# Redesigning a minibinder for ribosome-binding factor A

Ribosome-binding factor A is a bacterial protein that helps the small ribosomal subunit mature. The site addressed here spans its C-terminal helix, where hydrophobic side chains lie among charged ones, and a neighboring patch of strand and N-terminal helix.

Target sequence: MNWRSDKLKSMFLEELNMVISKREDLKEIAFFTITDVELIDEGKILNVYFSVYDTKEKLNEKIEILTAKLNEISNEIKGKIRKRIRTKFVPNIVFKYDNTPDRASRIEEIFKKINSKYSY

Starting binder sequence: QEEDRFGFFSREDIRAFNRRLNRILFRAIEVMFRLLEQGEDELLEEVEDAFEDLLASLRGGNGGFNREEAFELYQEFQELLQ

This is the structural model for those sequences.
Amino acid sequence: MNWRSDKLKSMFLEELNMVISKREDLKEIAFFTITDVELIDEGKILNVYFSVYDTKEKLNEKIEILTAKLNEISNEIKGKIRKRIRTKFVPNIVFKYDNTPDRASRIEEIFKKINSKYSY
Amino acid sequence: QEEDRFGFFSREDIRAFNRRLNRILFRAIEVMFRLLEQGEDELLEEVEDAFEDLLASLRGGNGGFNREEAFELYQEFQELLQ
């Protein structure tokens, strides 16, 4: 049923990876990864979710700076993807922080607290 | 290819995160059952709150199948609390 959506998602992920990996200024802000993409508004908008894999120190600051920079260059990224993909339509790109990894880490910390409480 | 060099992301990074997420989702439910049985009300509430926050952050792409399955199991847990 959704094989075309999955294939399209994979295509966008691959092209985003190729375009963004060449941006040294992004690498200087934080280590981050694209965690998901989502087509909304009848295919007119591509939400690109990312998360930061870095220390908790100044994490919110890094997230704000990275989000602003990614969205600042989103039209440039769209243009480069358009040149690489055969489809004539590339949706507008919006980068959003994905706090799922942070929420997952919080649960893991609780597991550690439980284990520590019952370990000698 | 030099996927590991840029450290930005790769298909393996996404797969690794999804595996981690899957383990956490189902482990949390197991832990909630255990804490309920042990009467650890404060720890249970803490795990439950964190689990609900995690579920709320999930989308179809990075946890669609896992989200639905985990949500169903969590509903079963909540039915036991009644």

The 82-residue binder lays its first two helices against the target's C-terminal helix, while its loops reach the strand around target T33 to D36. Every structure and binding effect described here comes from computation, not experiment. Each candidate is made from the current lead, initially the starting binder, and compared with it.

## G to P at position 60

Proline in the loop after helix 2 gives a better predicted binder, which becomes the current lead. Binder G60 grazes target D36, whereas P60 grazes target E38. Such faint contact explains little, but proline restricts the backbone and may steady the neighboring binder R59, which starts out paired with target D36 and D98.

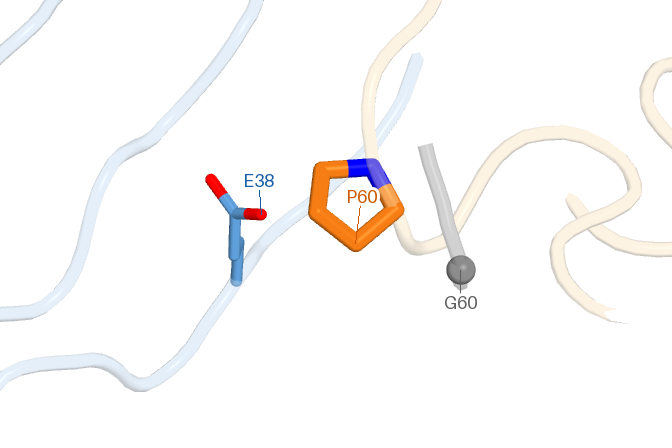
G to P at position 60 beside target E38, with the old residue gray, the new one orange and the target blue. These views use one predicted model apiece and draw its polar contacts as dashes; a bond that most other predictions lack is treated as absent in the text.

## F to L at position 17, E to S at position 46

This candidate scores level with the current lead and is set aside. In helix 1, leucine keeps phenylalanine's contact with target P101 but trades T100 for T35. In helix 2, the short serine gives up glutamate's salt bridge to target K113 and only brushes I110. The contacts don't explain why these losses are tolerated.

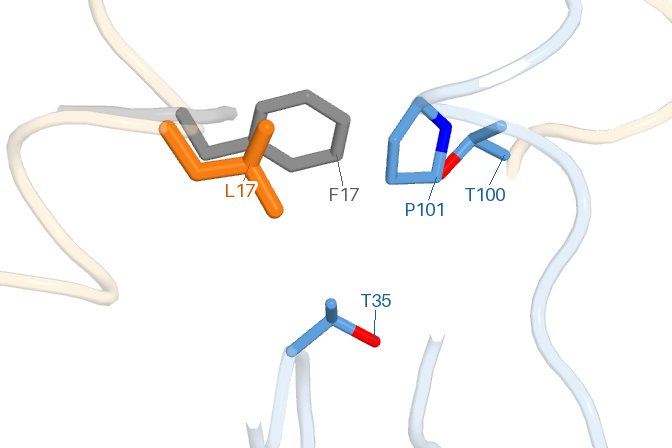
F to L at position 17, with target T35, T100 and P101.

## F to Y at position 6

Adding a hydroxyl to this ring leaves predicted binding about the same, so F6 stays. In the binder's N-terminal loop, phenylalanine rests against target K27 and F31, while tyrosine only skims K27 and F32. That packing may contribute little.

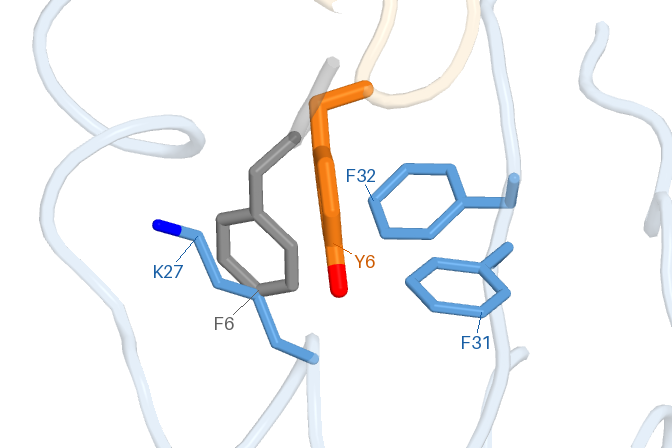
F to Y at position 6, with target K27, F31 and F32.

## D to A at position 53

Alanine in helix 2 is expected to leave affinity much as it is, and the current lead stands. It keeps aspartate's packing and backbone hydrogen bond with target R103 but loses the salt bridge to R106. Binder E46 picks up that arginine, possibly compensating.

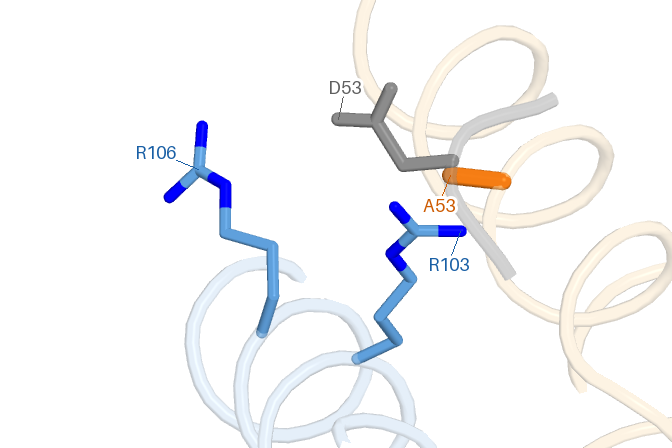
D to A at position 53, with target R103 and R106.

## F to W at position 17, V to L at position 47

These larger side chains are predicted to boost binding, and both carry forward. Tryptophan retains phenylalanine's contacts with target T100 and P101 and also reaches A104. In helix 2, valine touches target I110, while leucine spans I107 and I110. Fuller coverage of the target helix's hydrophobic face is a plausible reason, though neither change can take the credit alone.

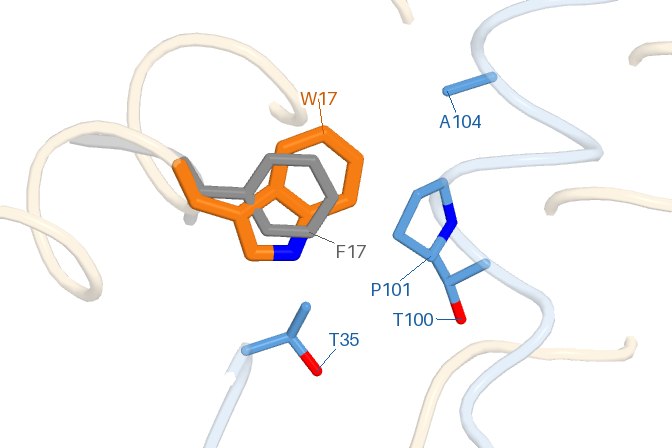
F to W at position 17, with target T35, T100, P101 and A104.

## R to W at position 11, I to L at position 14

This helix 1 pair makes no clear difference to predicted binding and is dropped. Tryptophan loses arginine's hydrogen bond to target S10, keeps L13 and lies against K9. At binder position 14, leucine holds on to target T35 but loses isoleucine's contact with L13. Extra hydrophobic bulk seems only to rearrange this patch.

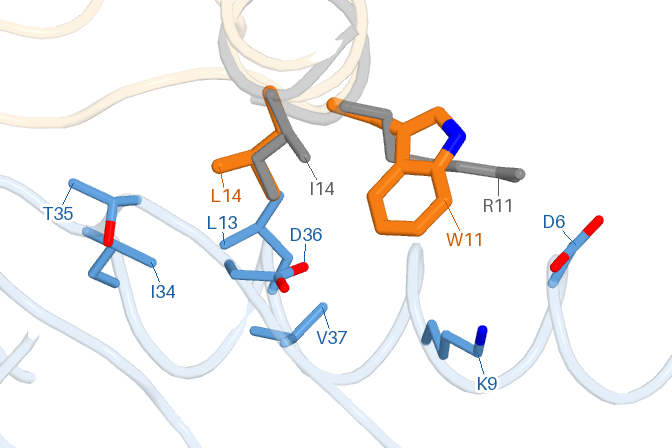
R to W at position 11 and I to L at position 14, with target residues including K9, L13 and T35.

## L to K at position 47, A to Q at position 50

The candidate scores far below the current lead and is discarded. In the lead, binder L47 sits against target I107 and I110, and binder A50 against target R106. The variant cannot be placed reliably, so any explanation is inference: lysine would bring charge into a hydrophobic contact, and glutamine may crowd a space that fits alanine.

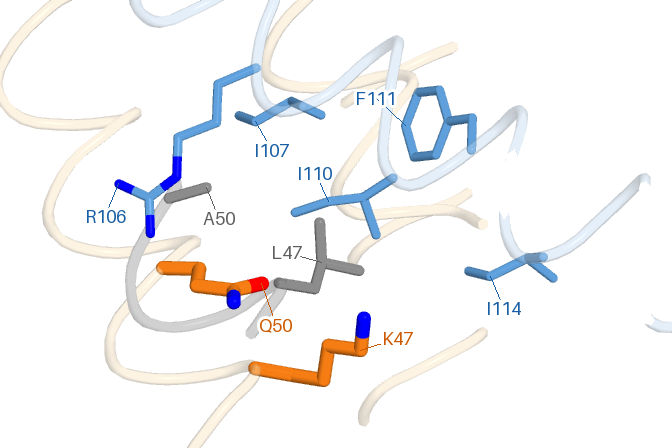
L to K at position 47 and A to Q at position 50, overlaid on the earlier pose near target R106, I107 and I110.

## N to D at position 22, V to A at position 31, D to A at position 53, A to G at position 56

Together these changes are expected to enhance affinity, and the candidate becomes the current lead. In helix 1, neither residue at position 22 makes lasting target contact, and A31 only brushes target F111 and I114, where valine sits firmly against F111. In helix 2, G56 loses alanine's faint touch on target R103.

Binder A53 again cedes the salt bridge with target R106 to binder E46, and binder Q38 gains contact with target Y118. Both shifts also appear with A53 alone, which is neutral on an earlier lead, so the contacts leave this gain unexplained.

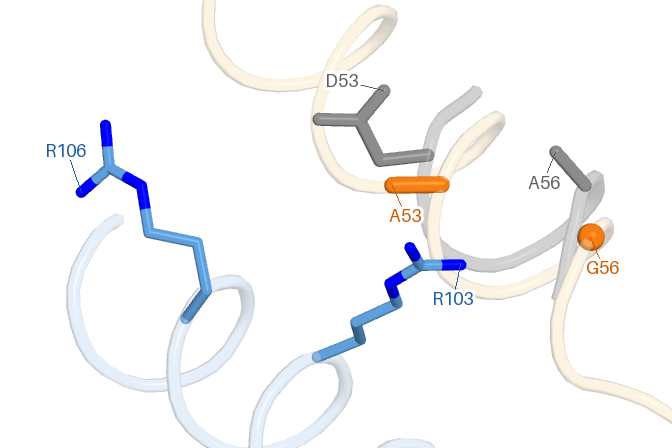
D to A at position 53 and A to G at position 56, with target R103 and R106.

## R to Q at position 11, A to S at position 28, A to M at position 50, S to K at position 57

This is a much poorer predicted binder, and none of its changes is kept. No dependable pose emerges, but the current lead shows what is at stake. Binder R11 forms a salt bridge with target D6, A28 meets target F111, A50 lies close to target R106, I107 and I110, and S57 hydrogen-bonds with target N99 and T100.

Glutamine removes a charge, serine puts a hydroxyl against an aromatic ring, and methionine and lysine need far more room than the residues they replace. Any of these could contribute.

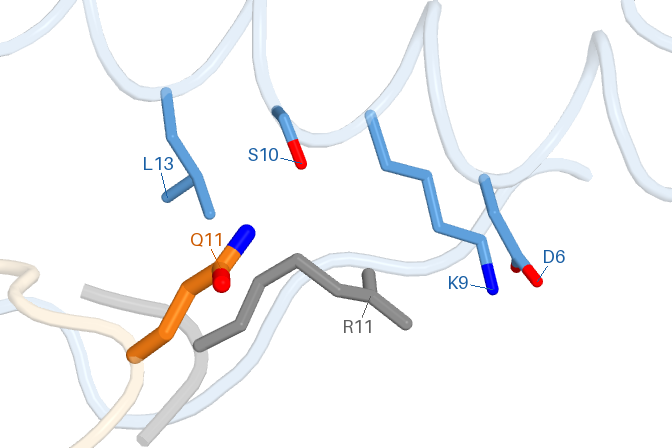
R to Q at position 11, overlaid on the earlier pose with target D6, K9, S10 and L13.

## D to P at position 4

Proline near the binder's N terminus scores on a par with the current lead and is not adopted. Unlike aspartate, which has no stable partner, it settles against target F31. Meanwhile binder F8 and F9 lose packing on target T33, N17 and I20, so the loop may simply exchange one foothold for another.

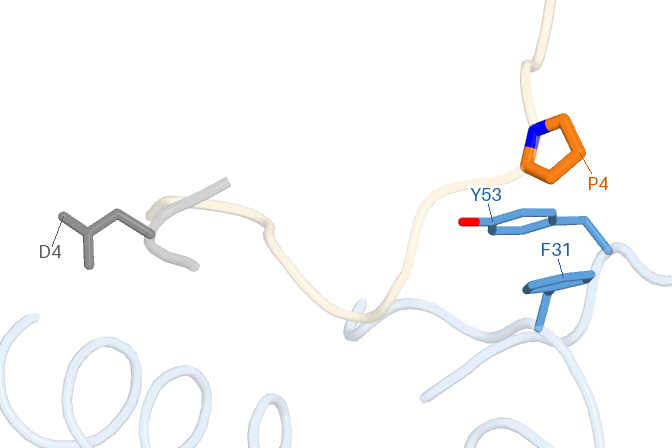
D to P at position 4 near target F31 and Y53, with the old binder overlaid on the new pose.

## E to D at position 40

Shortening this acidic side chain has little effect on expected affinity, so E40 remains. From the loop between helices 1 and 2, aspartate preserves the salt bridge to target K117 and the hydrogen bond to Y118, although packing against K117 goes. The carboxylate appears to work at either length.

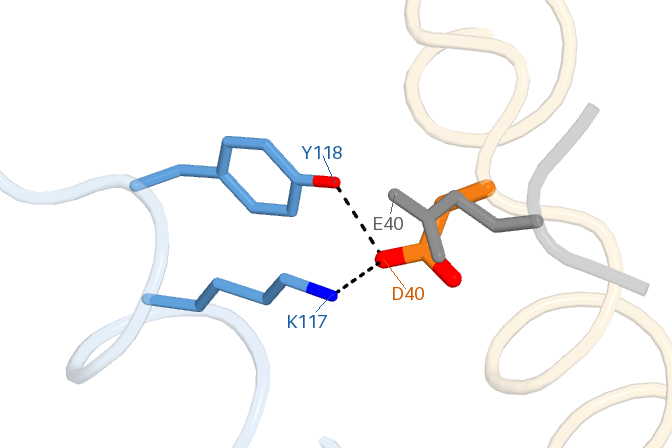
E to D at position 40, with target K117 and Y118.

## I to V at position 14

Valine is predicted to diminish binding, and the current lead keeps isoleucine. Binder I14 presses against target T35 and D36, while valine, one carbon smaller, makes no lasting contact. The hydrogen bond from binder N62 to target D36 also disappears. Reach probably matters here, since leucine still touches T35 in the earlier neutral pair.

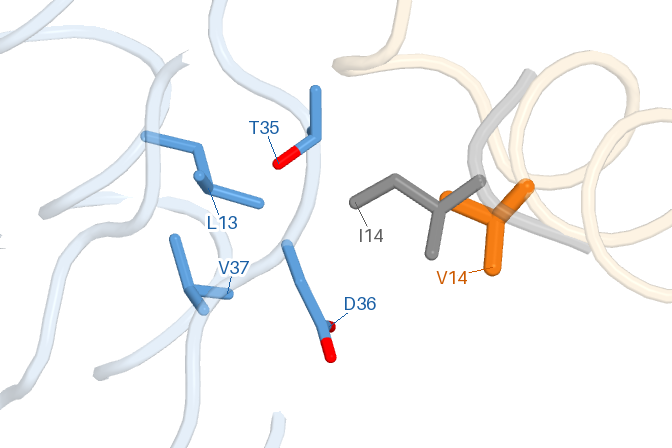
I to V at position 14, with target L13, T35, D36 and V37.

## F to V at position 6, F to W at position 9, I to L at position 14, L to I at position 43

This combination is expected to reduce affinity and is left behind. Binder position 6 moves from grazing target N17 to resting on F31. At position 9, tryptophan keeps target I34 but exchanges N17 and I20 for L13 and a backbone hydrogen bond to T33. Position 14 keeps target T35 but loses D36, and position 43, in helix 2, shifts from target K113 to I114.

Binder R11 also loses its salt bridge to target D6. The losses may outweigh the new contacts, but no single change can be blamed.

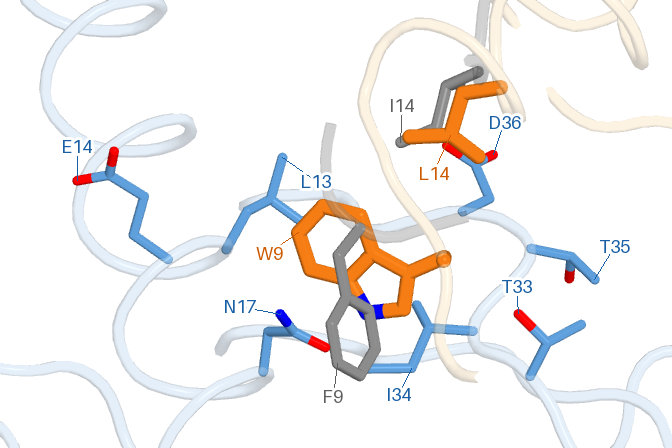
F to W at position 9 and I to L at position 14, with target residues including L13, N17, T33, I34 and T35.

## G to D at position 61

Predicted binding holds steady with aspartate, and the current lead is unchanged. Neither residue engages the target consistently from the loop after helix 2, which may be why the added charge is tolerated.

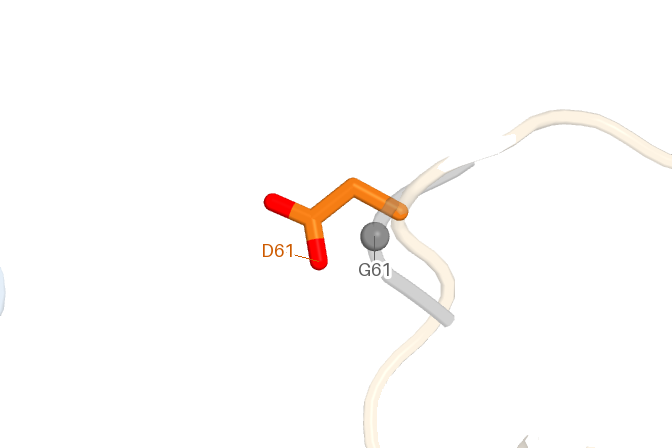
G to D at position 61, with no target residue near enough to draw.

## F to I at position 8, E to D at position 40

These loop changes score about even with the current lead and are not retained. Isoleucine gives up phenylalanine's packing on target T33 for a light touch on N17, while aspartate again keeps the polar links to target K117 and Y118. A ring at binder position 8 seems dispensable in this setting.

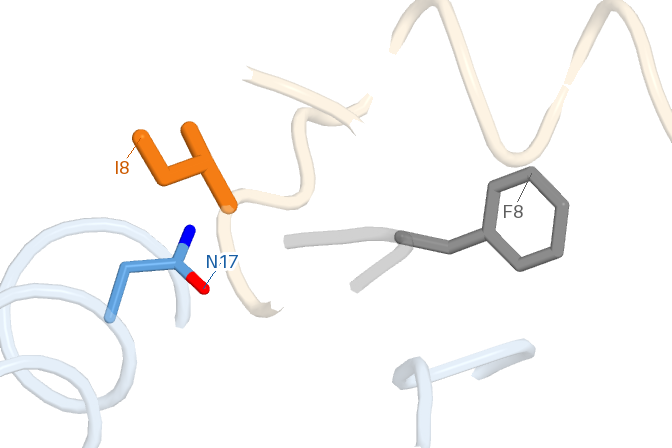
F to I at position 8 near target N17, with the old binder overlaid on the new pose.

## D to Q at position 4

Glutamine makes neither a better nor a poorer predicted binder, so D4 stays. Neither side chain finds a regular partner on the target, suggesting that charge matters little at this loop position.

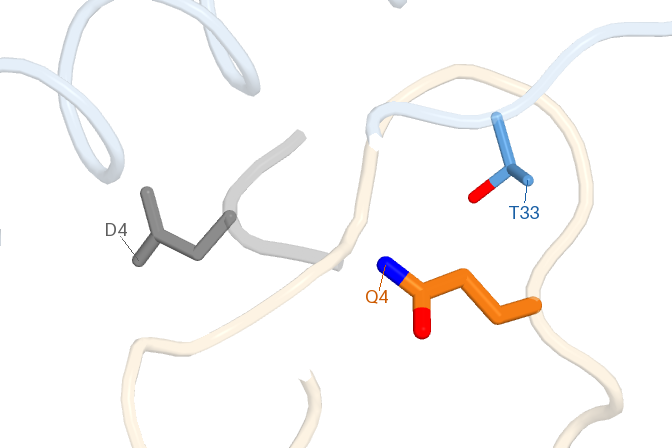
D to Q at position 4, with target T33 and the old binder overlaid on the new pose.

## The resulting design and what the target wants

The best design overall comes from the eighth candidate and is a far better predicted binder than the start. It carries W17, D22, A31, L47, A53, G56 and P60.

Final binder sequence: QEEDRFGFFSREDIRAWNRRLDRILFRAIEAMFRLLEQGEDELLEELEDAFEALLGSLRPGNGGFNREEAFELYQEFQELLQ

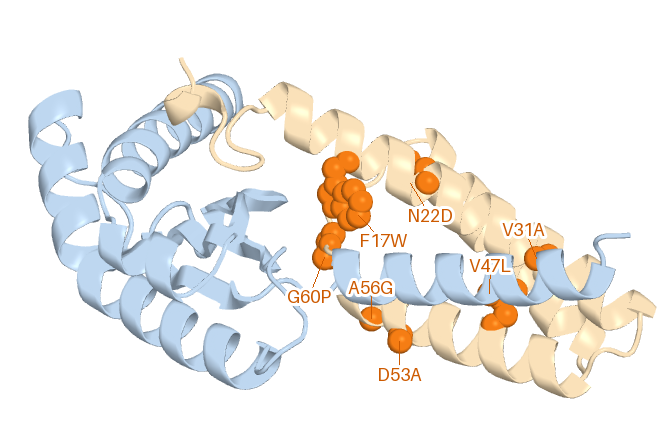
The whole final complex, with the target pale blue, the binder pale orange and side chains that differ from the start as orange spheres.

The predictions favor hydrophobic coverage of the target's C-terminal helix. Binder W17 and L21 cover target T100, binder I24, F51 and L54 surround target I107, and binder L47, A28 and L35 meet target I110, F111 and I114, respectively. Complementary charges line that face: binder R20 pairs with target E108, binder E46 with target R106 and K113, and either acid at binder position 40 with target K117.

Around the strand, the favored design has F9 against target I34 and a hydrophobic residue at position 14 long enough to reach target T35. Binder R11 pairs with target D6, the small S57 hydrogen-bonds with target N99 and T100, and R59 bridges target D36 and D98. Proline at position 60 is the only change that improves predicted binding on its own.

The predictions argue against shortening binder position 14. Less certainly, because these changes come in groups, they also disfavor charge at position 47, polarity at 28, and long side chains at 50 and 57.